# Side-chain swaps in a minibinder against lactoylglutathione lyase

The target is lactoylglutathione lyase from Pediococcus.

Target sequence: MNIREIDHITLTVSDIARSERFYHEVFDMPILTNAPFAGVRAGKQRIYFVTPDQQPQFAPAQATTGSIALSVVAKNPMEEIVNHLKSYFIEIIDDPKTRQGTHGDVQSLLIKDPDGNLIEIANY

Starting binder sequence: SSSPEEEALEARLDVLAARAAKISPKVARMFKNKIFKSTDEELAKAADELEKMSDEEIEKYLKDWIKSQ

Predicted complex (target, then binder):
């Protein structure tokens, strides 16, 4: 077996419209159309949003809000990322610093999404 | 994916967003923060209040909301 890439992930969220607005506005992720679930496009991947009470037939064992940590890579320089977040009054919970990323050292910061999921924003 | 209620709310929020932008770019961004941090139920309640406010009252409302976050 030879796995090439992650195709998509599914987040359990409290309110789909709120998550769509956040990911679209903050990360410039297009809202999906003609997809099996609501969500956004994250580069070549999809992020689907489902609620705890509207899980599909096959669901994760713990479909809980706020239970995910993920990292996204931005093409923008860190200064632009910080200015963007501050312009929308988004709290940066850990300021930019060097972290170990998948492809080596990276500059990254941490925020939370509306459900409290931990989001790292990284720029190599 | 949109119901008539969701479409009606979206139209109200578009009008309020345009009004916030006419006040200032900063007020427009504060309103965007309200939009992506709030559920549709919370936004419907906020729209009921904001539609009755003057520009000065809208700016104060949004500043107070940002401080409360």
């Amino acid at each position: 077996m030879n796995i090439r890439e992650i195709d998509h992930i599914t987040l359990t969220v409290s309110d789909i419209a709120r998550s769509e607005r956040f990911y679209h506005e903050v990360f410039d992720m297009p809202i999906l159309t003609n997809a099996p679930f609501a969500g956004v496009r994250a580069g070549k991947q999809r992020i689907y949003f489902v609620t705890p009470d509207q899980q599909p037939q096959f669901a994760p064992a713990q479909a809980t809000t706020g239970s995910i940590a993920l990292s996204v890579v931005a093409k923008n320089p860190m200064e632009e990322i910080v200015n963007h977040l501050k312009s929308y009054f988004i709290e940066i919970i850990d300021d930019p610093k060097t972290r170990q990323g998948t492809h080596g050292d990276v500059q990254s910061l941490l925020i939370k999404d509306p459900d409290g999921n931990l989001i790292e924003i990284a720029n190599y | 994916s949109s119901s008539p209620e969701e479409e009606a709310l979206e139209a109200r929020l578009d009008v309020l967003a345009a009004r916030a932008a006419k006040i200032s770019p900063k007020v427009a961004r504060m309103f965007k923060n309200k939009i992506f941090k709030s559920t549709d139920e919370e936004l419907a309640k906020a729209a009921d209040e904001l539609e009755k406010m003057s520009d000065e009252e809208i700016e104060k409302y949004l500043k107070d909301w940002i401080k409360s976050q």

All structures and binding effects described here are computed predictions rather than measurements.

## D to T at position 40 and A to T at position 44

With two threonines swapped into binder helix 3, predicted affinity increases. Binder D40 forms a salt bridge with target R21, whereas T40 hydrogen-bonds to target D15 through both backbone and side chain. A neutral hydroxyl plausibly suits this acidic neighbour better than a carboxylate does. Position 44 makes no lasting target contact in either form, but its effect cannot be separated out. This variant becomes the parent sequence, on which further swaps are made.

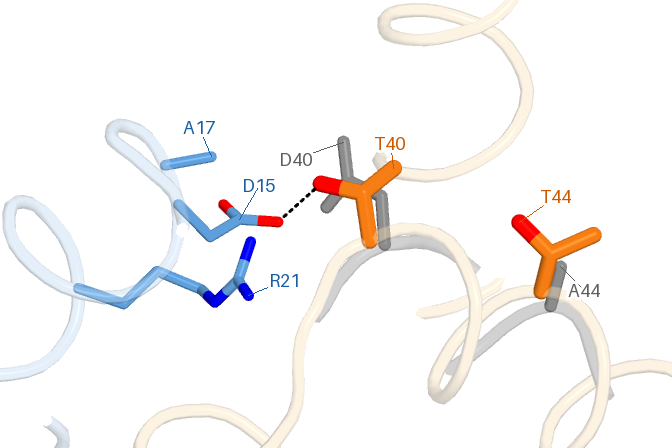
D to T at position 40 and A to T at position 44, with old side chains gray, new ones orange, and target D15, A17 and R21 blue. In every panel, a dashed line is a polar contact in that particular model; the text counts only contacts that most of the models share.

## N to R at position 33

Arginine at this helix 2 position is predicted to diminish binding greatly. Binder N33 hydrogen-bonds to the backbone of target Y88 and F89. R33 lies against target Y88, F89 and I90 but keeps only the bond to F89. A short amide may fit this stretch of backbone better than a long, charged side chain. The parent sequence keeps N33.

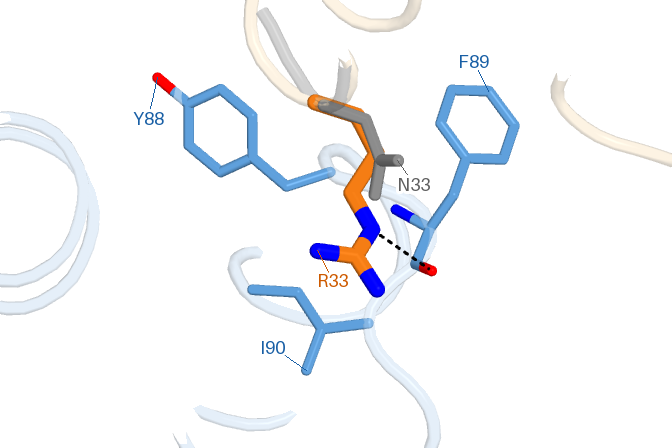
N to R at position 33, with target Y88, F89 and I90.

## K to M at position 37

The calculation favors methionine at the end of helix 2. Binder K37 only grazes target R18, while M37 settles against target F22 and P114. The likely benefit is a flexible, nonpolar side chain on a hydrophobic patch, in place of a positive charge near an arginine. Nearby, binder T39 gains contact with target R18, and binder T40 loses its side-chain bond to target D15. M37 is carried forward.

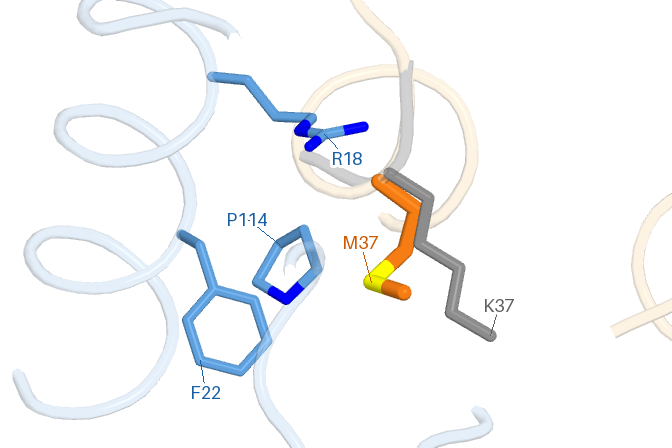
K to M at position 37, with target R18, F22 and P114.

## K to I at position 32 and F to H at position 36

Predicted affinity is far lower with isoleucine and histidine at these helix 2 sites. In the parent sequence, K32 forms a salt bridge with target E25, and F36 rests among target R21, F22, E25, V26, Y88 and I90. The variant cannot be placed reliably on the target, so its contacts are unknown. Losing the charge pair, putting a polar ring in a largely hydrophobic site, or both could be responsible. Neither swap is kept.

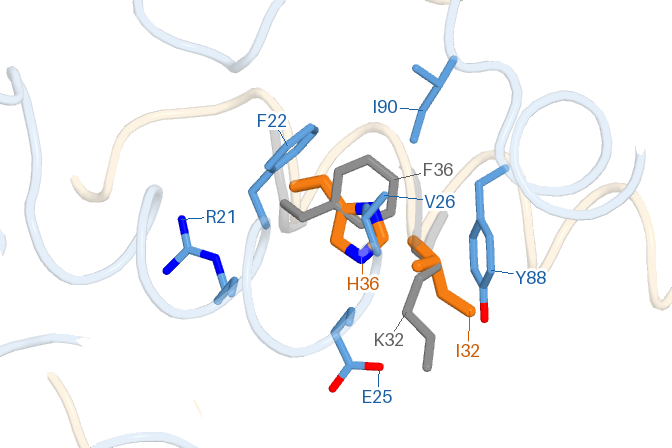
K to I at position 32 and F to H at position 36, with target R21, F22, E25, V26, Y88 and I90.

## R to G at position 29, T to V at position 39 and I to E at position 66

Together, glycine in helix 2, valine in the following loop and glutamate in helix 4 are strongly disfavored by the calculation. Binder R29 hydrogen-bonds to the backbone of target S87 and leans on S87 and Y88, a surface G29 hardly reaches. Binder V39 still meets target D15 and R18, and binder E66 still meets target F89. Glycine may weaken the helix, and a carboxylate is a poor partner for an aromatic face, but no single cause is isolated. All three are dropped.

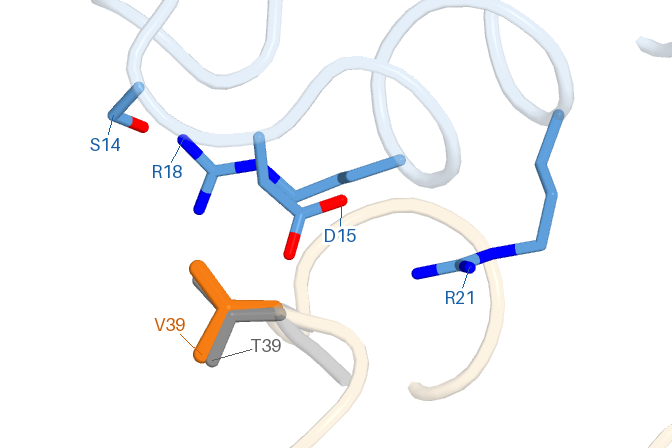
T to V at position 39, with target S14, D15, R18 and R21.

## R to Y at position 29 and I to M at position 66

Tyrosine and methionine at these sites leave predicted affinity about the same. Binder Y29 gives up arginine's hydrogen bond but spreads across target S87, Y88 and F89. Binder M66 touches target F89, as isoleucine does. Elsewhere, binder N33 gains a bond to the backbone of target F89, and binder K32 sits less closely against target E25. Gains and losses may cancel, and the parent sequence is unchanged.

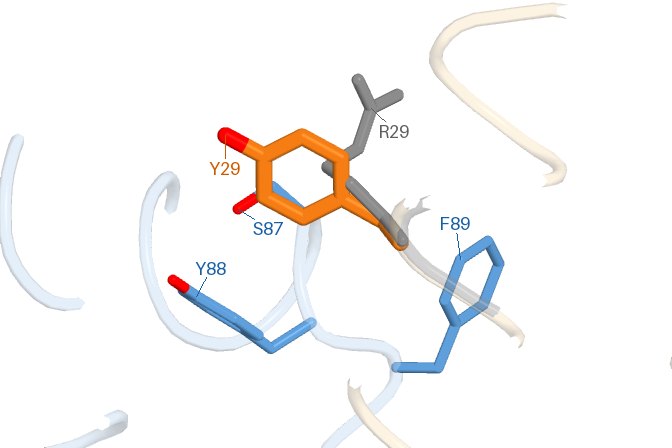
R to Y at position 29, with target S87, Y88 and F89.

## N to D at position 33

Predicted affinity decreases sharply with aspartate at position 33. Binder N33 hydrogen-bonds to the backbone of target Y88, while the variant yields no trustworthy bound structure. Aspartate is close to asparagine in size but is negatively charged and lacks the amide hydrogen-bond donor. This suggests that the site needs the amide's chemistry as well as its shape. N33 stays.

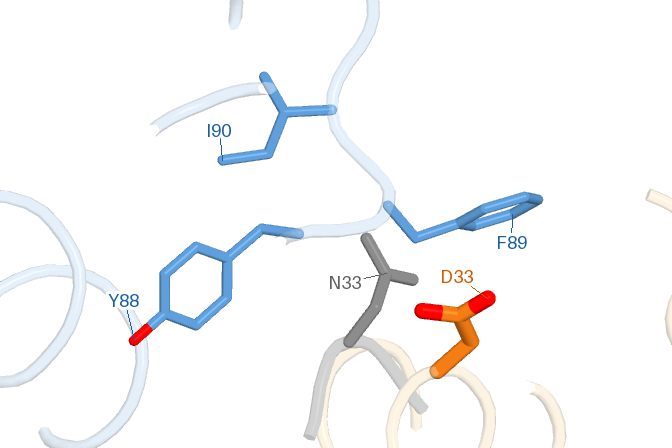
N to D at position 33, with target Y88, F89 and I90.

## S to N at position 38

Asparagine in the loop after helix 2 has essentially no effect on predicted binding. Both binder S38 and N38 hydrogen-bond to target R21 through their own backbone, which probably explains why this exchange of small polar side chains matters little. The parent sequence retains serine.

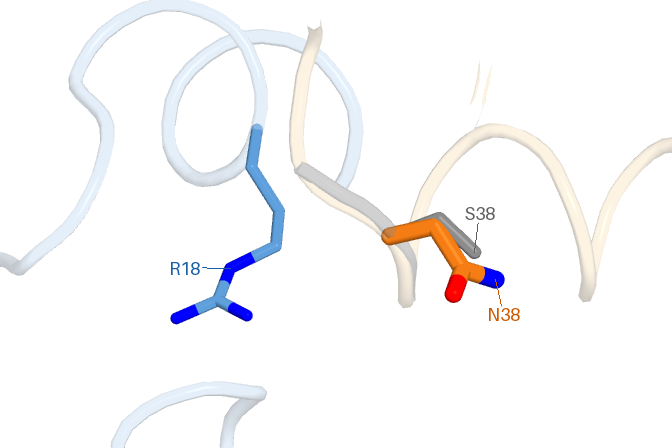
S to N at position 38, with target R18.

## K to E at position 26, R to Q at position 29 and M to S at position 30

Predicted affinity holds roughly steady with these three helix 2 swaps. Binder K26 and M30 both rest against target F89, which E26 and S30 only brush. Binder Q29 preserves the bond to the backbone of target S87, while binder K32 loses its salt bridge with target E25. The contacts do not explain why these losses cost so little. The variant is not carried forward.

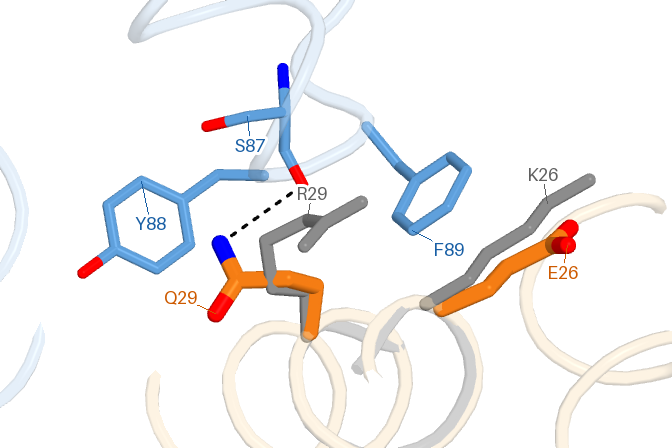
R to Q at position 29 and K to E at position 26, with target S87, Y88 and F89.

## R to M at position 29

On its own, methionine at position 29 is predicted to boost binding. Binder M29 loses arginine's bond to the backbone of target S87 but covers target S87, Y88 and F89, and binder N33 gains a bond to the F89 backbone. A flexible nonpolar chain plausibly suits this aromatic surface. However, the earlier tyrosine variant, which also carries M66, makes similar contacts without a gain, so contacts alone do not explain the difference. M29 joins the parent sequence.

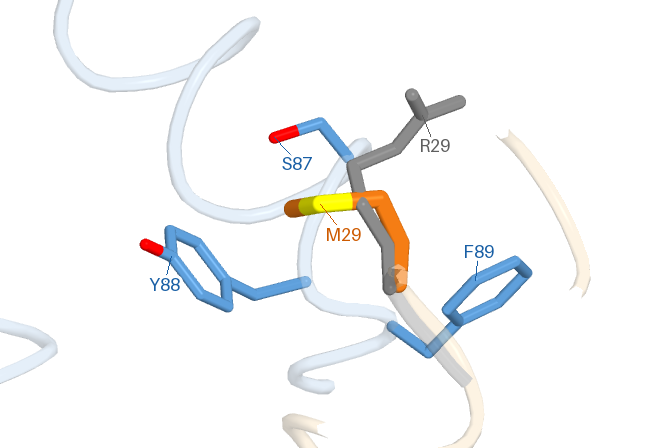
R to M at position 29, with target S87, Y88 and F89.

## N to R at position 33 and F to I at position 36

This pairing of arginine and isoleucine gives much lower predicted affinity. Binder R33 keeps the bonds to the backbone of target Y88 and F89, so those bonds alone are not enough. Binder I36 lacks phenylalanine's contacts with target V26 and I90, and binder M29 loses touch with target F89. Arginine's earlier result makes it a suspect, though this variant cannot divide the blame. Both swaps are discarded.

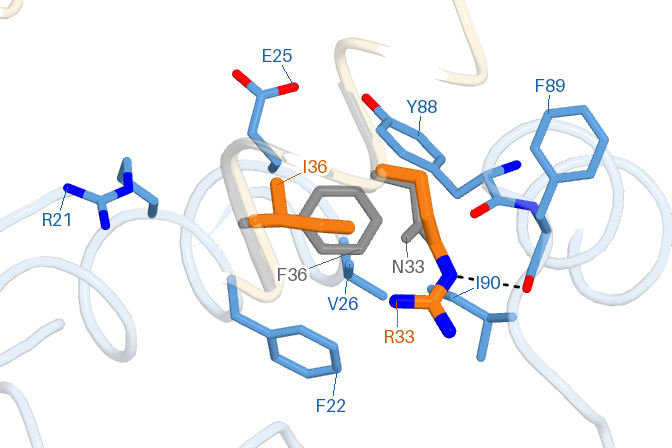
N to R at position 33 and F to I at position 36, with target R21, F22, E25, V26, Y88, F89 and I90.

## E to L at position 6, E to Y at position 10 and F to I at position 36

Predicted affinity increases when leucine and tyrosine in helix 1 accompany isoleucine at position 36. Neither original glutamate has a stable target contact. Now binder L6 meets target A17, and binder Y10 lies against target R21 and hydrogen-bonds to it. Binder I36 retains contact with target R21, F22 and E25 but loses V26, Y88 and I90. Binder T40 also regains its side-chain bond to target D15.

Bringing helix 1 into the interface is a plausible source of the gain, but whether I36 helps or is merely tolerated remains unresolved. All three swaps are kept.

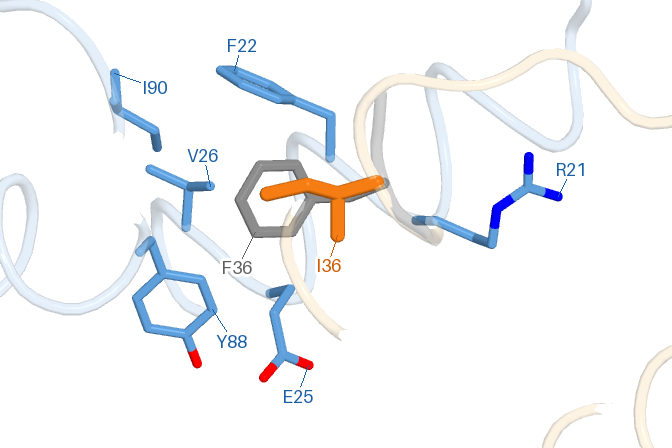
F to I at position 36, with target R21, F22, E25, V26, Y88 and I90.

## T to M at position 40

Methionine at the start of helix 3 is disfavored by the calculation. Binder M40 keeps the backbone hydrogen bond to target D15 and adds contact with target A17, but loses the bond made by threonine's hydroxyl. That polar interaction appears to be worth more than the added nonpolar contact. T40 remains.

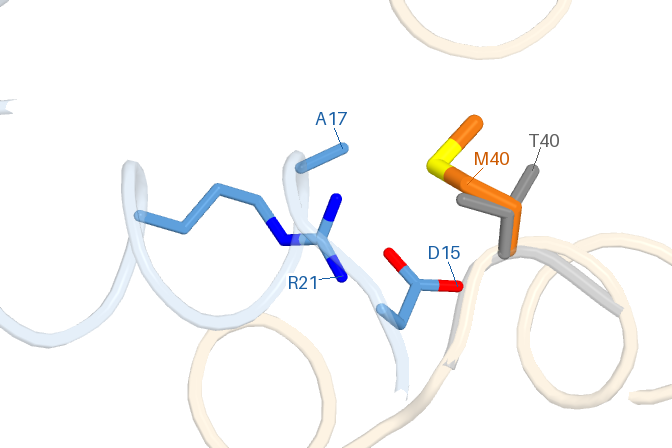
T to M at position 40, with target D15, A17 and R21.

## I to A at position 36

Shortening isoleucine to alanine is predicted to diminish binding. Binder I36 reaches target R21, F22 and E25, but A36 reaches only F22. The salt bridge from binder K32 to target E25 also disappears, as does the bond from binder N33 to target F89. A methyl group probably leaves the site underfilled, so I36 is retained.

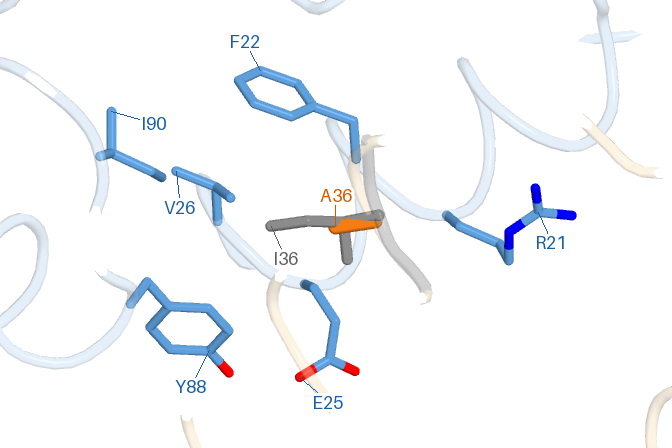
I to A at position 36, with target R21, F22, E25, V26, Y88 and I90.

## N to M at position 33 and S to D at position 38

With methionine and aspartate at these positions, predicted affinity is lower. Binder M33 touches target Y88 and F89 but makes none of asparagine's hydrogen bonds to their backbone. Binder D38 keeps its backbone bond to target R21, while binder K32 loses its salt bridge. A cost at position 33 would fit the other variants there, although D38 may contribute. Neither swap is adopted.

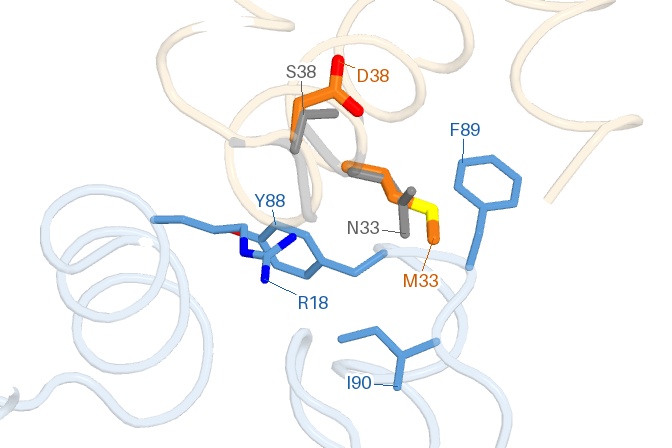
N to M at position 33 and S to D at position 38, with target R18, Y88, F89 and I90.

## I to K at position 35

The calculation disfavors lysine at this helix 2 site. Binder K35 keeps isoleucine's backbone bond to target R21, lies against target R21 and E25, and forms a salt bridge with E25. Meanwhile, binder K32 loses its own bridge to that glutamate, and binder M29 and T39 lose contact with target Y88 and R18, respectively. The new charge pair seems to displace an existing one and unsettle other contacts. I35 stays.

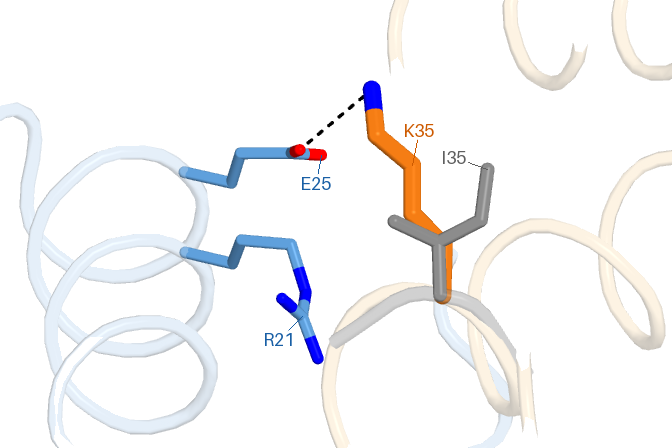
I to K at position 35, with target R21 and E25.

## Y to E at position 10

Predicted affinity decreases when position 10 returns to glutamate. Binder Y10 lies along target R21 and hydrogen-bonds to it, whereas E10 finds no lasting partner despite its complementary charge. Binder L6 also loses contact with target A17. This single swap supports a role for Y10 in the earlier gain, perhaps by holding helix 1 against the target. Y10 is kept.

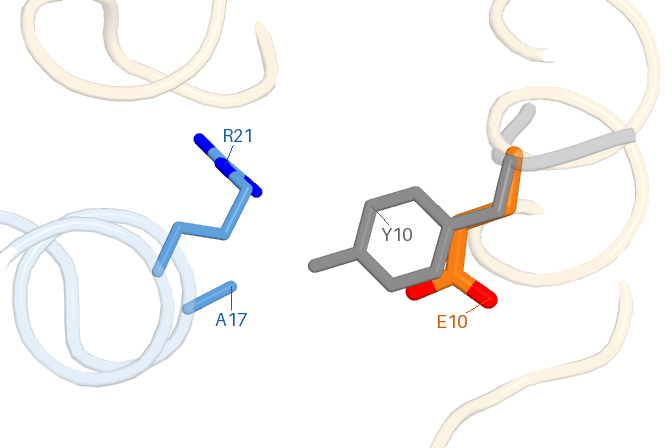
Y to E at position 10, with target A17 and R21.

## The final design

The best design overall is the variant that introduces L6, Y10 and I36, and it also carries M29, M37, T40 and T44. Its predicted affinity is far higher than that of the starting binder, and its interface is modelled with confidence.

Final binder sequence: SSSPELEALYARLDVLAARAAKISPKVAMMFKNKIIMSTTEELTKAADELEKMSDEEIEKYLKDWIKSQ

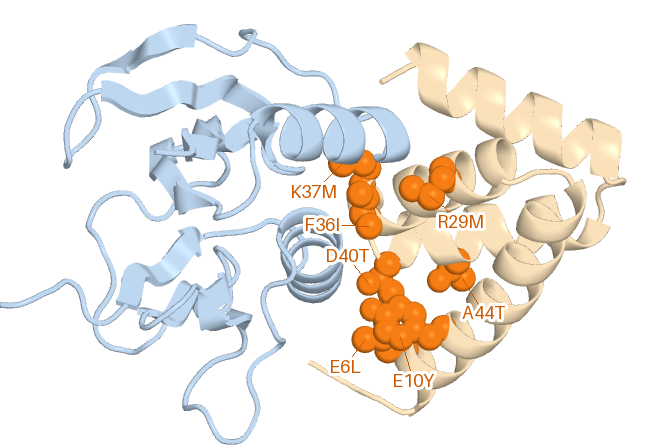
The whole final complex, with the target pale blue, the binder pale orange and side chains that differ from the start as orange spheres.

## What this target wants from a binder

Along target S87, Y88 and F89, the predictions favor asparagine at binder position 33, a compact, neutral hydrogen-bond donor to the backbone. Every variant with arginine, aspartate or methionine there is disfavored. Methionine is favored at binder position 29, while positions 26 and 30 appear more tolerant.

Around target F22, the predictions favor hydrophobic bulk: isoleucine or phenylalanine at binder position 36 and methionine at 37. Alanine at 36 is disfavored, as is histidine when combined with isoleucine at 32. Binder K32 already pairs with target E25, and adding a lysine at position 35 lowers predicted affinity.

Near target D15, A17 and R21, the predictions favor threonine over methionine at binder position 40 and tyrosine over glutamate at position 10, with leucine at 6 alongside. Binder positions 35 and 38 hold target R21 through their backbone. Across these sites, the calculation tends to favor well-placed neutral hydrogen bonds and nonpolar contact, and no variant that introduces a charged side chain raises predicted affinity.